Scientist: The target is an antibiotic biosynthesis monooxygenase from Kouleothrix sp.: MIALTVSIEVLPEHIDAFIAATLANAHGARSEPGNLRFDVLRAEDNPQHFTLYEVYASAEALAAHRETPHYQRWLADVTPWMARPRTRVISQLLFFGDAAIH

The starting binder is a nanobody, numbered sequentially along its chain: QVQLQESGGGLVQPGGSLRLSCAASGSTSSIFMNGWYRQAPGKQRELVAAIFTRGGTVYADSVKGRFTISRDNAKNTVYLQMNSLKPEDTAVYYCTAYDGETLPAYWGQGTQVTVSS

Folding the sequences together gives this model.
Amino acid sequence: MIALTVSIEVLPEHIDAFIAATLANAHGARSEPGNLRFDVLRAEDNPQHFTLYEVYASAEALAAHRETPHYQRWLADVTPWMARPRTRVISQLLFFGDAAIH
Amino acid sequence: QVQLQESGGGLVQPGGSLRLSCAASGSTSSIFMNGWYRQAPGKQRELVAAIFTRGGTVYADSVKGRFTISRDNAKNTVYLQMNSLKPEDTAVYYCTAYDGETLPAYWGQGTQVTVSS
Repeated sequence: MIALTVSIEVLPEHIDAFIAATLANAHGARSEPGNLRFDVLRAEDNPQHFTLYEVYASAEALAAHRETPHYQRWLADVTPWMARPRTRVISQLLFFGDAAIH
Repeated sequence: QVQLQESGGGLVQPGGSLRLSCAASGSTSSIFMNGWYRQAPGKQRELVAAIFTRGGTVYADSVKGRFTISRDNAKNTVYLQMNSLKPEDTAVYYCTAYDGETLPAYWGQGTQVTVSS
């Protein structure tokens, strides 16, 4: 399993559109057989800052995500709304929290 | 780096057609996505169409069925065929190139399209 952490700064006038586009991508991603998690986070004290936290079964599953229509639509829509280049960190998943664990 | 040059804009009557071209030069081998965006007076810049290196395409709902994006890899040129043009399509059209998962995206200078009787 691999995790992807994405940090995005969004131009203020595009925040609502960015949220809508990103939630559409998140819902599409959750239907992919290789996606295990897709969280969309908005910083409380910096409302222009967003974090995407994604978990995929493998590097091949992440590559497949980037070929989907919902990812390609998202990238085309949001690229001009970013205030600066987004950052991406790919990580080995050392521990996977599960809300179903009791 | 990448330089982009748009051409093919102009004045056209409603129902007419135009073909926009975007010629890319420089370090083009890493381009992942090409796009066309437009900005009408008093409006925000919006997506028109995008094409991905592996052949995927994206269209705005307002142009679907009327506009076609295509790419000639041998000429490093992206085209936007615009058919059945409407006054609402009047805008400055910008081409873009995106070279992977990180910015910056590259932008052309823009070409004016005016649809008026």

How does it sit?

Colleague: Mostly against a helical stretch of the target. The binder's Phe32 and Met33 in CDR1 rest on target Leu75 and Ala76, while Phe52 and Val58 in CDR2 cover target Gln72. The binder's Arg54 forms a salt bridge with target Glu67, and CDR3 reaches target Arg66, Arg86 and Arg88. Framework residues also meet target His14, Ala76 and Pro80.

These structures and every outcome are computed, not measured. Each candidate is compared with the template, meaning the best design so far.

Scientist: Does the binder mutation Leu103→Asp gain or lose predicted affinity?

Colleague: It loses a great deal, and no reliable pose emerges. This CDR3 leucine only grazes target Pro85, so its direct contact explains little. A charge here may disturb how the loop settles.

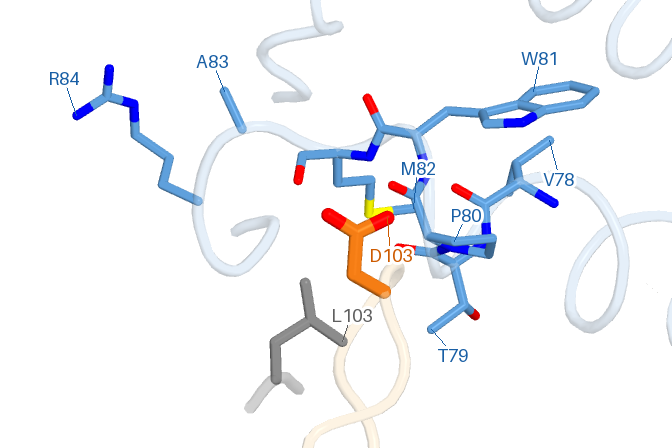
Leu103→Asp overlaid on the template's pose near target Pro80, Met82 and Arg84, with the old side chain gray, the new one orange and target residues blue. In every panel, a dashed line is a polar contact in that particular model; a bond that most other predictions lack is treated as absent in the text.

Scientist: Is Phe52→Glu expected to bind less well than the template?

Colleague: Yes, much weaker binding is predicted. The CDR2 ring lies against target Gln72, whereas the glutamate candidate has no dependable placement. A broad, uncharged surface probably suits this spot better than a carboxylate that prefers water.

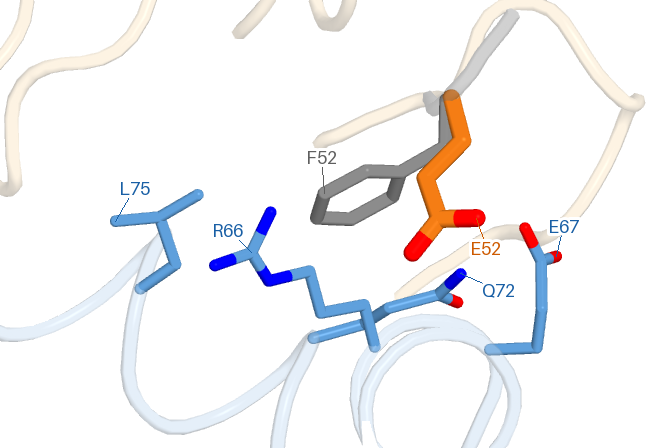
Phe52→Glu overlaid on the template's pose, with target Glu67, Gln72 and Leu75.

Scientist: Would Val58→His be predicted to bind less well?

Colleague: Yes, far less well in the prediction. Valine nestles against target Gln72 and Arg73. With histidine the docking becomes uncertain, perhaps because a larger, polar ring fits poorly against the helix.

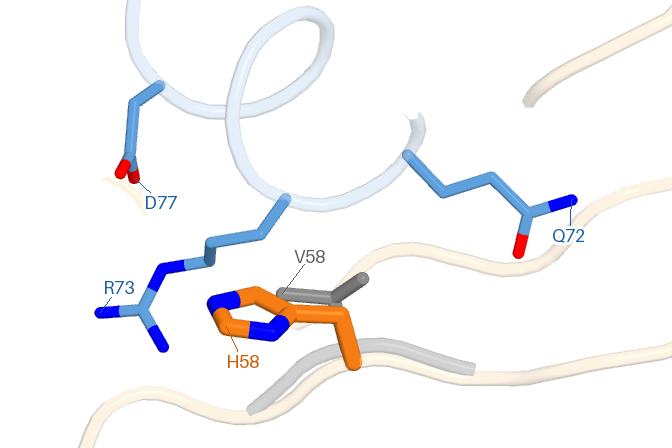
Val58→His overlaid on the template's pose, with target Gln72, Arg73 and Asp77.

Scientist: How does Met33→Trp fare?

Colleague: It is predicted to fare much worse, without a convincing pose. Methionine is slender and flexible, and it lies on target Ala76. A rigid double ring may be unable to approach the helix so closely.

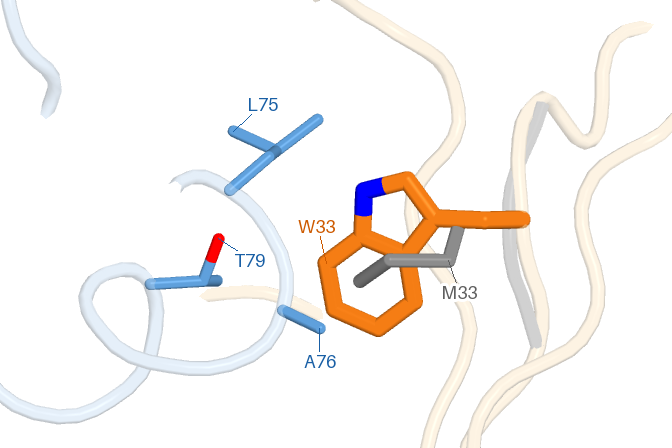
Met33→Trp overlaid on the template's pose, with target Leu75, Ala76 and Thr79.

Scientist: Rate Val58→Ile as a change to predicted binding.

Colleague: Very harmful, most likely. Isoleucine keeps valine's hydrophobic character and adds just one carbon, yet the fit against target Gln72 and Arg73 gives way to an uncertain pose. Together with histidine, this suggests there is little spare room.

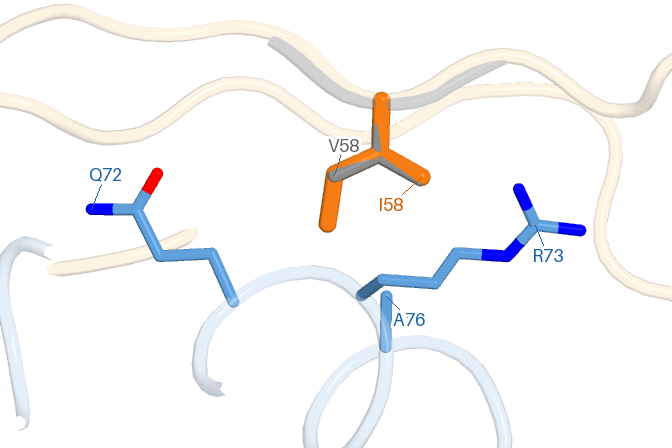
Val58→Ile overlaid on the template's pose, with target Gln72, Arg73 and Ala76.

Scientist: Does Thr102→Tyr gain or lose computed affinity?

Colleague: Predicted affinity falls sharply. This CDR3 threonine only brushes target Arg86, and the tyrosine candidate cannot be placed reliably. So little contact is at stake that I suspect the ring's bulk or a change in loop shape.

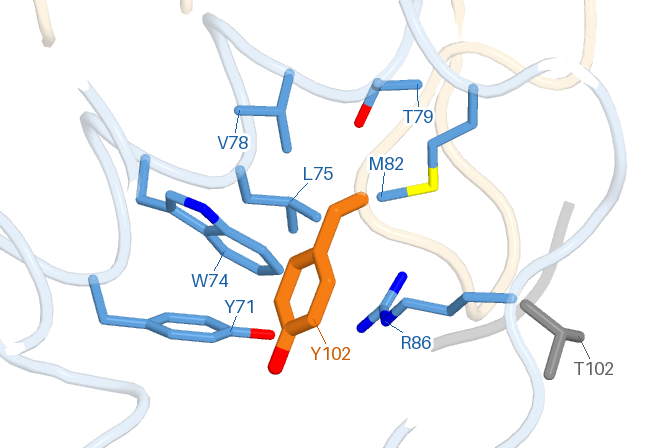
Thr102→Tyr overlaid on the template's pose, with target Tyr71, Leu75 and Arg86.

Scientist: Is weaker binding predicted for Phe32→Leu?

Colleague: Yes, far weaker binding is expected. The phenylalanine makes a hydrophobic contact with target Leu75. Leucine is also hydrophobic but yields no trustworthy pose, so the ring's reach or flat shape seems to matter.

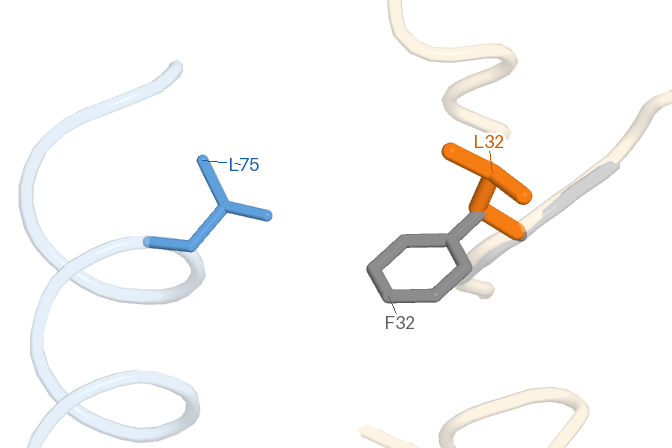
Phe32→Leu overlaid on the template's pose, with target Leu75.

Scientist: Would Arg54→Asn be expected to bind less well than the template?

Colleague: No, it is predicted to bind far better, and it becomes the template. The CDR2 arginine's packing and salt bridge with target Glu67 give way to a hydrogen bond from asparagine to target Gln72. CDR3 gains contacts too: the Gly100 backbone bonds to target Arg66, and Thr102 lies against target Thr87 and Arg88. The benefit may come from that wider adjustment more than from the asparagine's own bond.

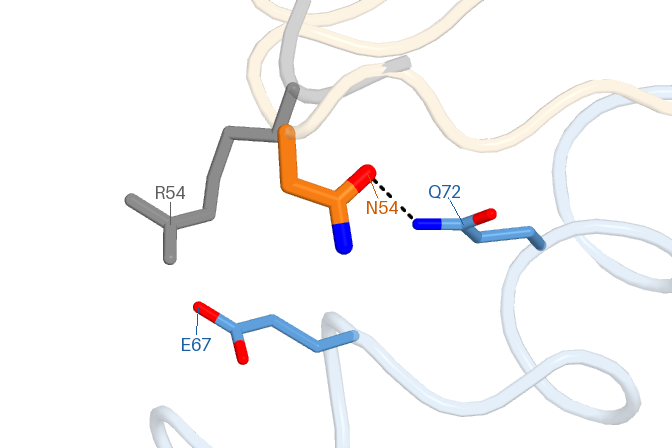
Arg54→Asn, with target Glu67 and Gln72.

Scientist: How does Leu103→Asp fare on this template?

Colleague: Worse, according to the prediction. Where leucine skims target Pro85, aspartate meets target Arg86 and forms a salt bridge. Meanwhile the binder's Tyr98 leaves target Thr79, and its Gly100 backbone loses hydrogen bonds to target Arg66 and Arg86. The new charge pair may not repay the cost of drawing a carboxylate out of water.

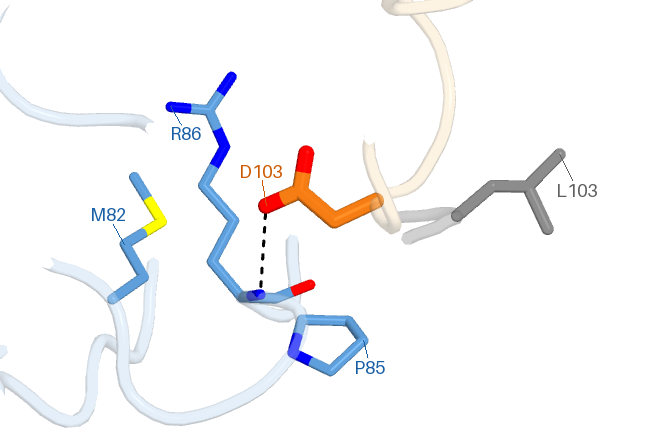
Leu103→Asp, with target Met82, Pro85 and Arg86.

Scientist: How would you rate Tyr98→Lys?

Colleague: Most likely very harmful to modelled binding. This CDR3 tyrosine rests on target Leu75 and Thr79, while lysine leaves the pose unresolved. A positive charge may be unwelcome beside that leucine and close to target Arg86.

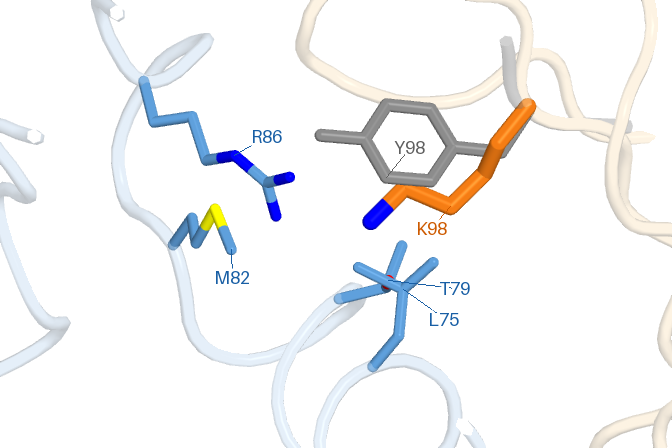
Tyr98→Lys overlaid on the template's pose, with target Leu75, Thr79 and Arg86.

Scientist: Tell me whether Met33→Tyr is expected to gain or lose affinity.

Colleague: It loses predicted affinity. In this template, methionine spans target Leu75, Ala76 and Thr79. Tyrosine keeps Leu75 and hydrogen-bonds to Thr79 but gives up Ala76, and the binder's Thr102 comes off target Arg88. As with tryptophan, a stiff ring seems to follow the helix less well than a flexible chain.

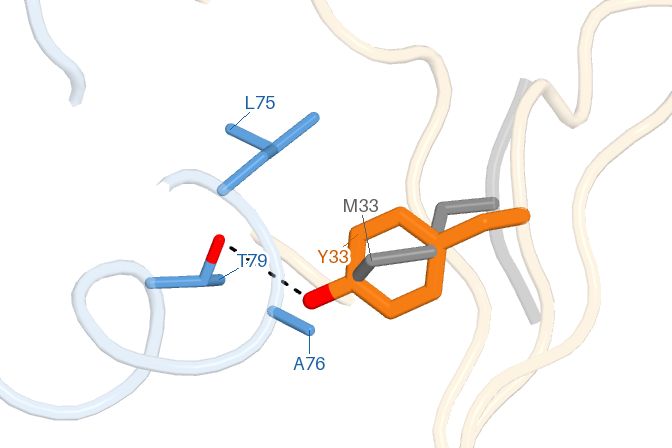
Met33→Tyr, with target Leu75, Ala76 and Thr79.

Scientist: Is Ala105→Glu expected to bind less well?

Colleague: Yes, weaker binding is predicted. The CDR3 alanine hardly reaches target Thr79, while glutamate lies against it, so contacts alone don't explain the decline. Possibly the charge is partly shielded from water without gaining a partner.

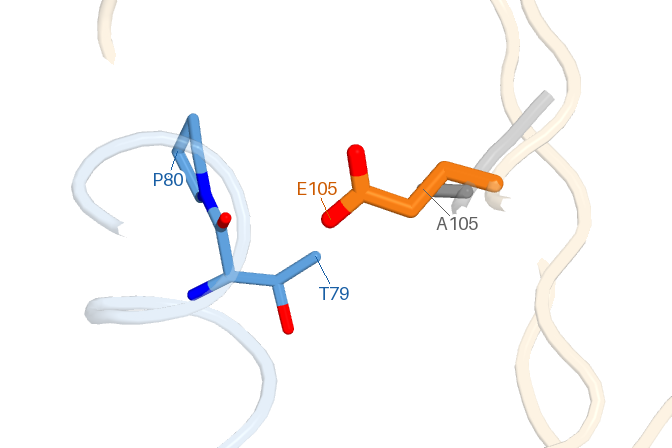
Ala105→Glu, with target Thr79 and Pro80.

Scientist: Would Tyr59→Lys weaken predicted binding?

Colleague: No, it is expected to bind about as well, and the template stays. This CDR2 position hydrogen-bonds to target Arg73 through its backbone, which lysine does equally. That probably explains why such a different side chain is tolerated.

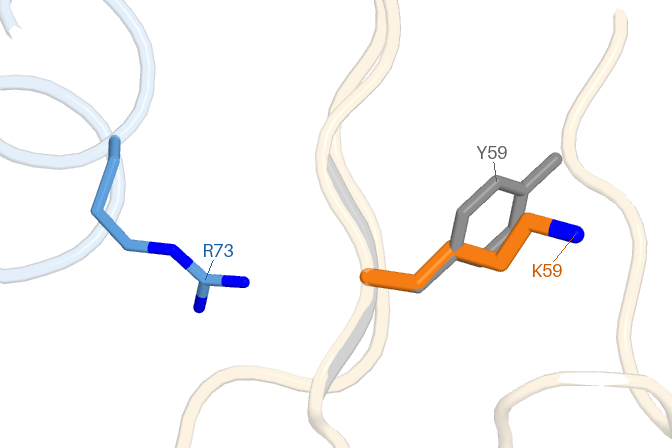
Tyr59→Lys, with target Arg73.

Scientist: How does Pro104→Met fare?

Colleague: It fares better in the prediction and becomes the template, keeping Asn54. Both proline and methionine rest on target Pro85, but the binder's neighboring Leu103 now lies against target Arg86 and Arg88. Removing proline's backbone constraint may let CDR3 settle differently.

The binder's Tyr98 loses target Thr79, and Gly100 loses its bonds to target Arg66 and Arg86. Leu103→Asp sheds those same contacts, so their loss alone does not decide an outcome.

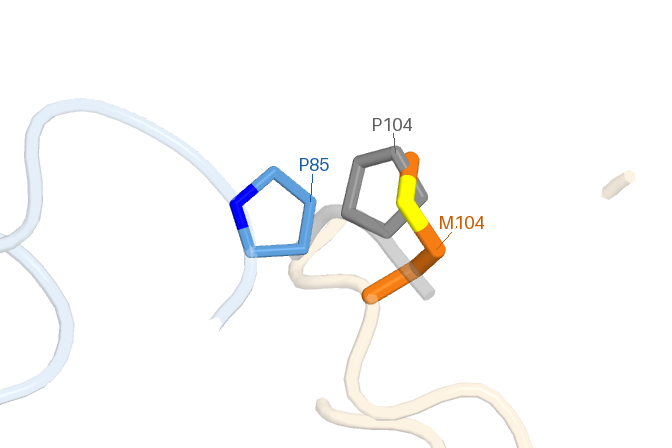
Pro104→Met, with target Pro85.

Scientist: Rate Tyr98→Trp for predicted binding.

Colleague: Very harmful, most likely. Tyrosine now touches target Leu75 and hydrogen-bonds to target Arg86, and with tryptophan no credible pose is found. The larger ring system may not fit between them.

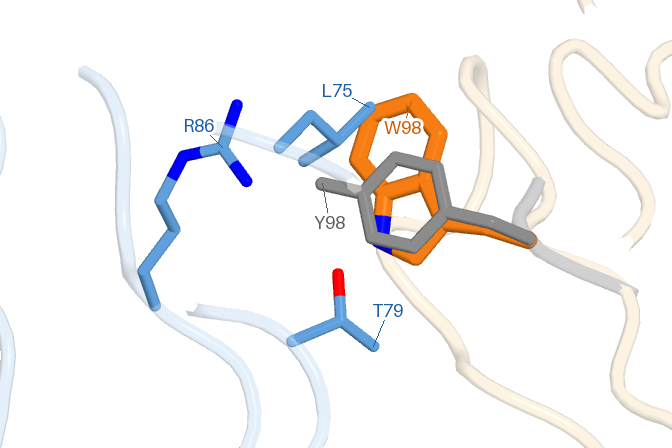
Tyr98→Trp overlaid on the template's pose, with target Leu75, Thr79 and Arg86.

Scientist: Does reverting with Asn54→Arg gain or lose modelled affinity?

Colleague: Neither; predicted affinity is about unchanged, so the template keeps asparagine. The hydrogen bond to target Gln72 is traded back for packing and a salt bridge with target Glu67. Asparagine's earlier advantage therefore depends on context. With Met104 present, CDR3 may settle well with either residue.

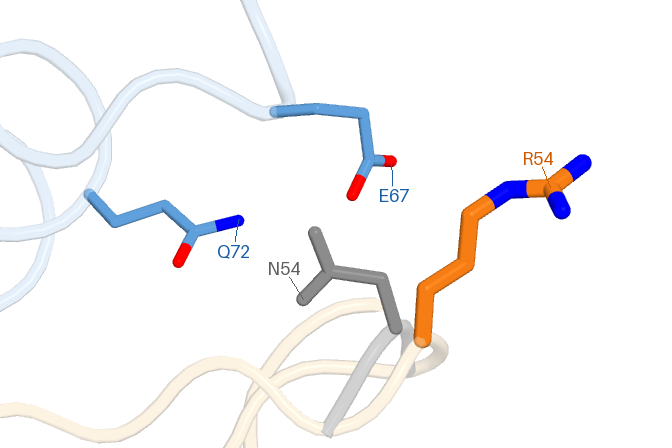
Asn54→Arg, with target Glu67 and Gln72.

Scientist: Is weaker binding expected from Tyr98→Ser?

Colleague: No, comparable binding is predicted, and the template is unchanged. Serine gives up the contact with target Leu75 and the bond to target Arg86, only grazing target Thr79. Those interactions appear dispensable here, which suggests that lysine and tryptophan suffer from the charge or bulk they add.

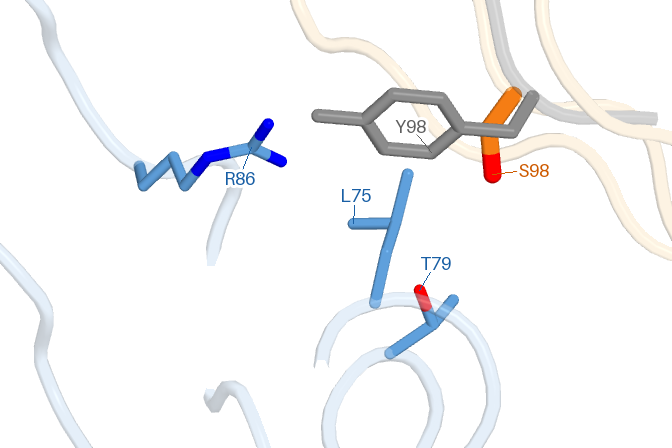
Tyr98→Ser, with target Leu75, Thr79 and Arg86.

Scientist: Would Phe52→Arg be predicted to bind less well than the template?

Colleague: Yes, far less well by prediction. The ring now covers target Gln72 and Leu75, and the arginine candidate has no well-defined placement. Since both charges do badly here, the site probably favors an uncharged packing surface.

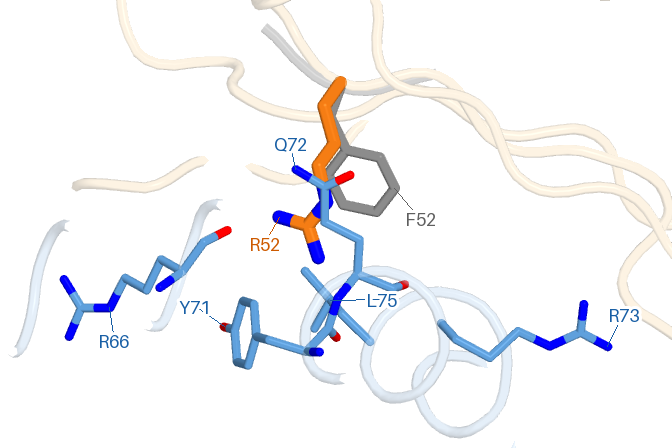
Phe52→Arg overlaid on the template's pose, with target Gln72, Arg73 and Leu75.

Scientist: Which design is best overall?

Colleague: The one carrying Arg54→Asn and Pro104→Met. It has a confidently modelled interface and is predicted to bind far better than the start.

Its sequence is: QVQLQESGGGLVQPGGSLRLSCAASGSTSSIFMNGWYRQAPGKQRELVAAIFTNGGTVYADSVKGRFTISRDNAKNTVYLQMNSLKPEDTAVYYCTAYDGETLMAYWGQGTQVTVSS

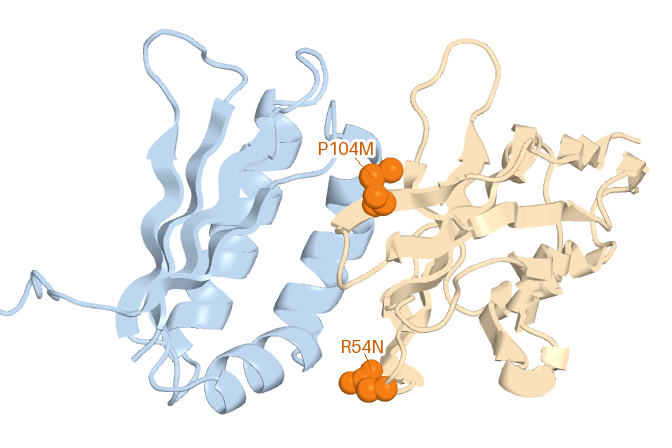
The whole final complex, with the target pale blue, the binder pale orange and the side chains that differ from the start as orange spheres.

Scientist: What does this target want from a binder?

Colleague: The predictions favor close, uncharged packing on the helix bearing target Gln72, Leu75 and Ala76. On the binder, that means phenylalanine at 32 and 52, flexible methionine at 33 and compact valine at 58. Framework Tyr37, Gln44, Leu47 and Trp107 add contacts with target His14, Ala76 and Pro80, though their importance is untested.

Against the target's stretch from Pro85 to Arg88, the predictions favor leucine at binder position 103 and methionine over proline at 104. With that methionine in place, position 54 accepts asparagine or arginine. Position 59 works through its backbone and tolerates lysine, and 98 accepts tyrosine or serine.

They disfavor either charge at 52, acidic residues at 103 or 105, lysine or tryptophan at 98, a smaller residue like leucine at 32, and added bulk at 33, 58 or 102. A new salt bridge or hydrogen bond does not by itself improve predicted binding to this surface.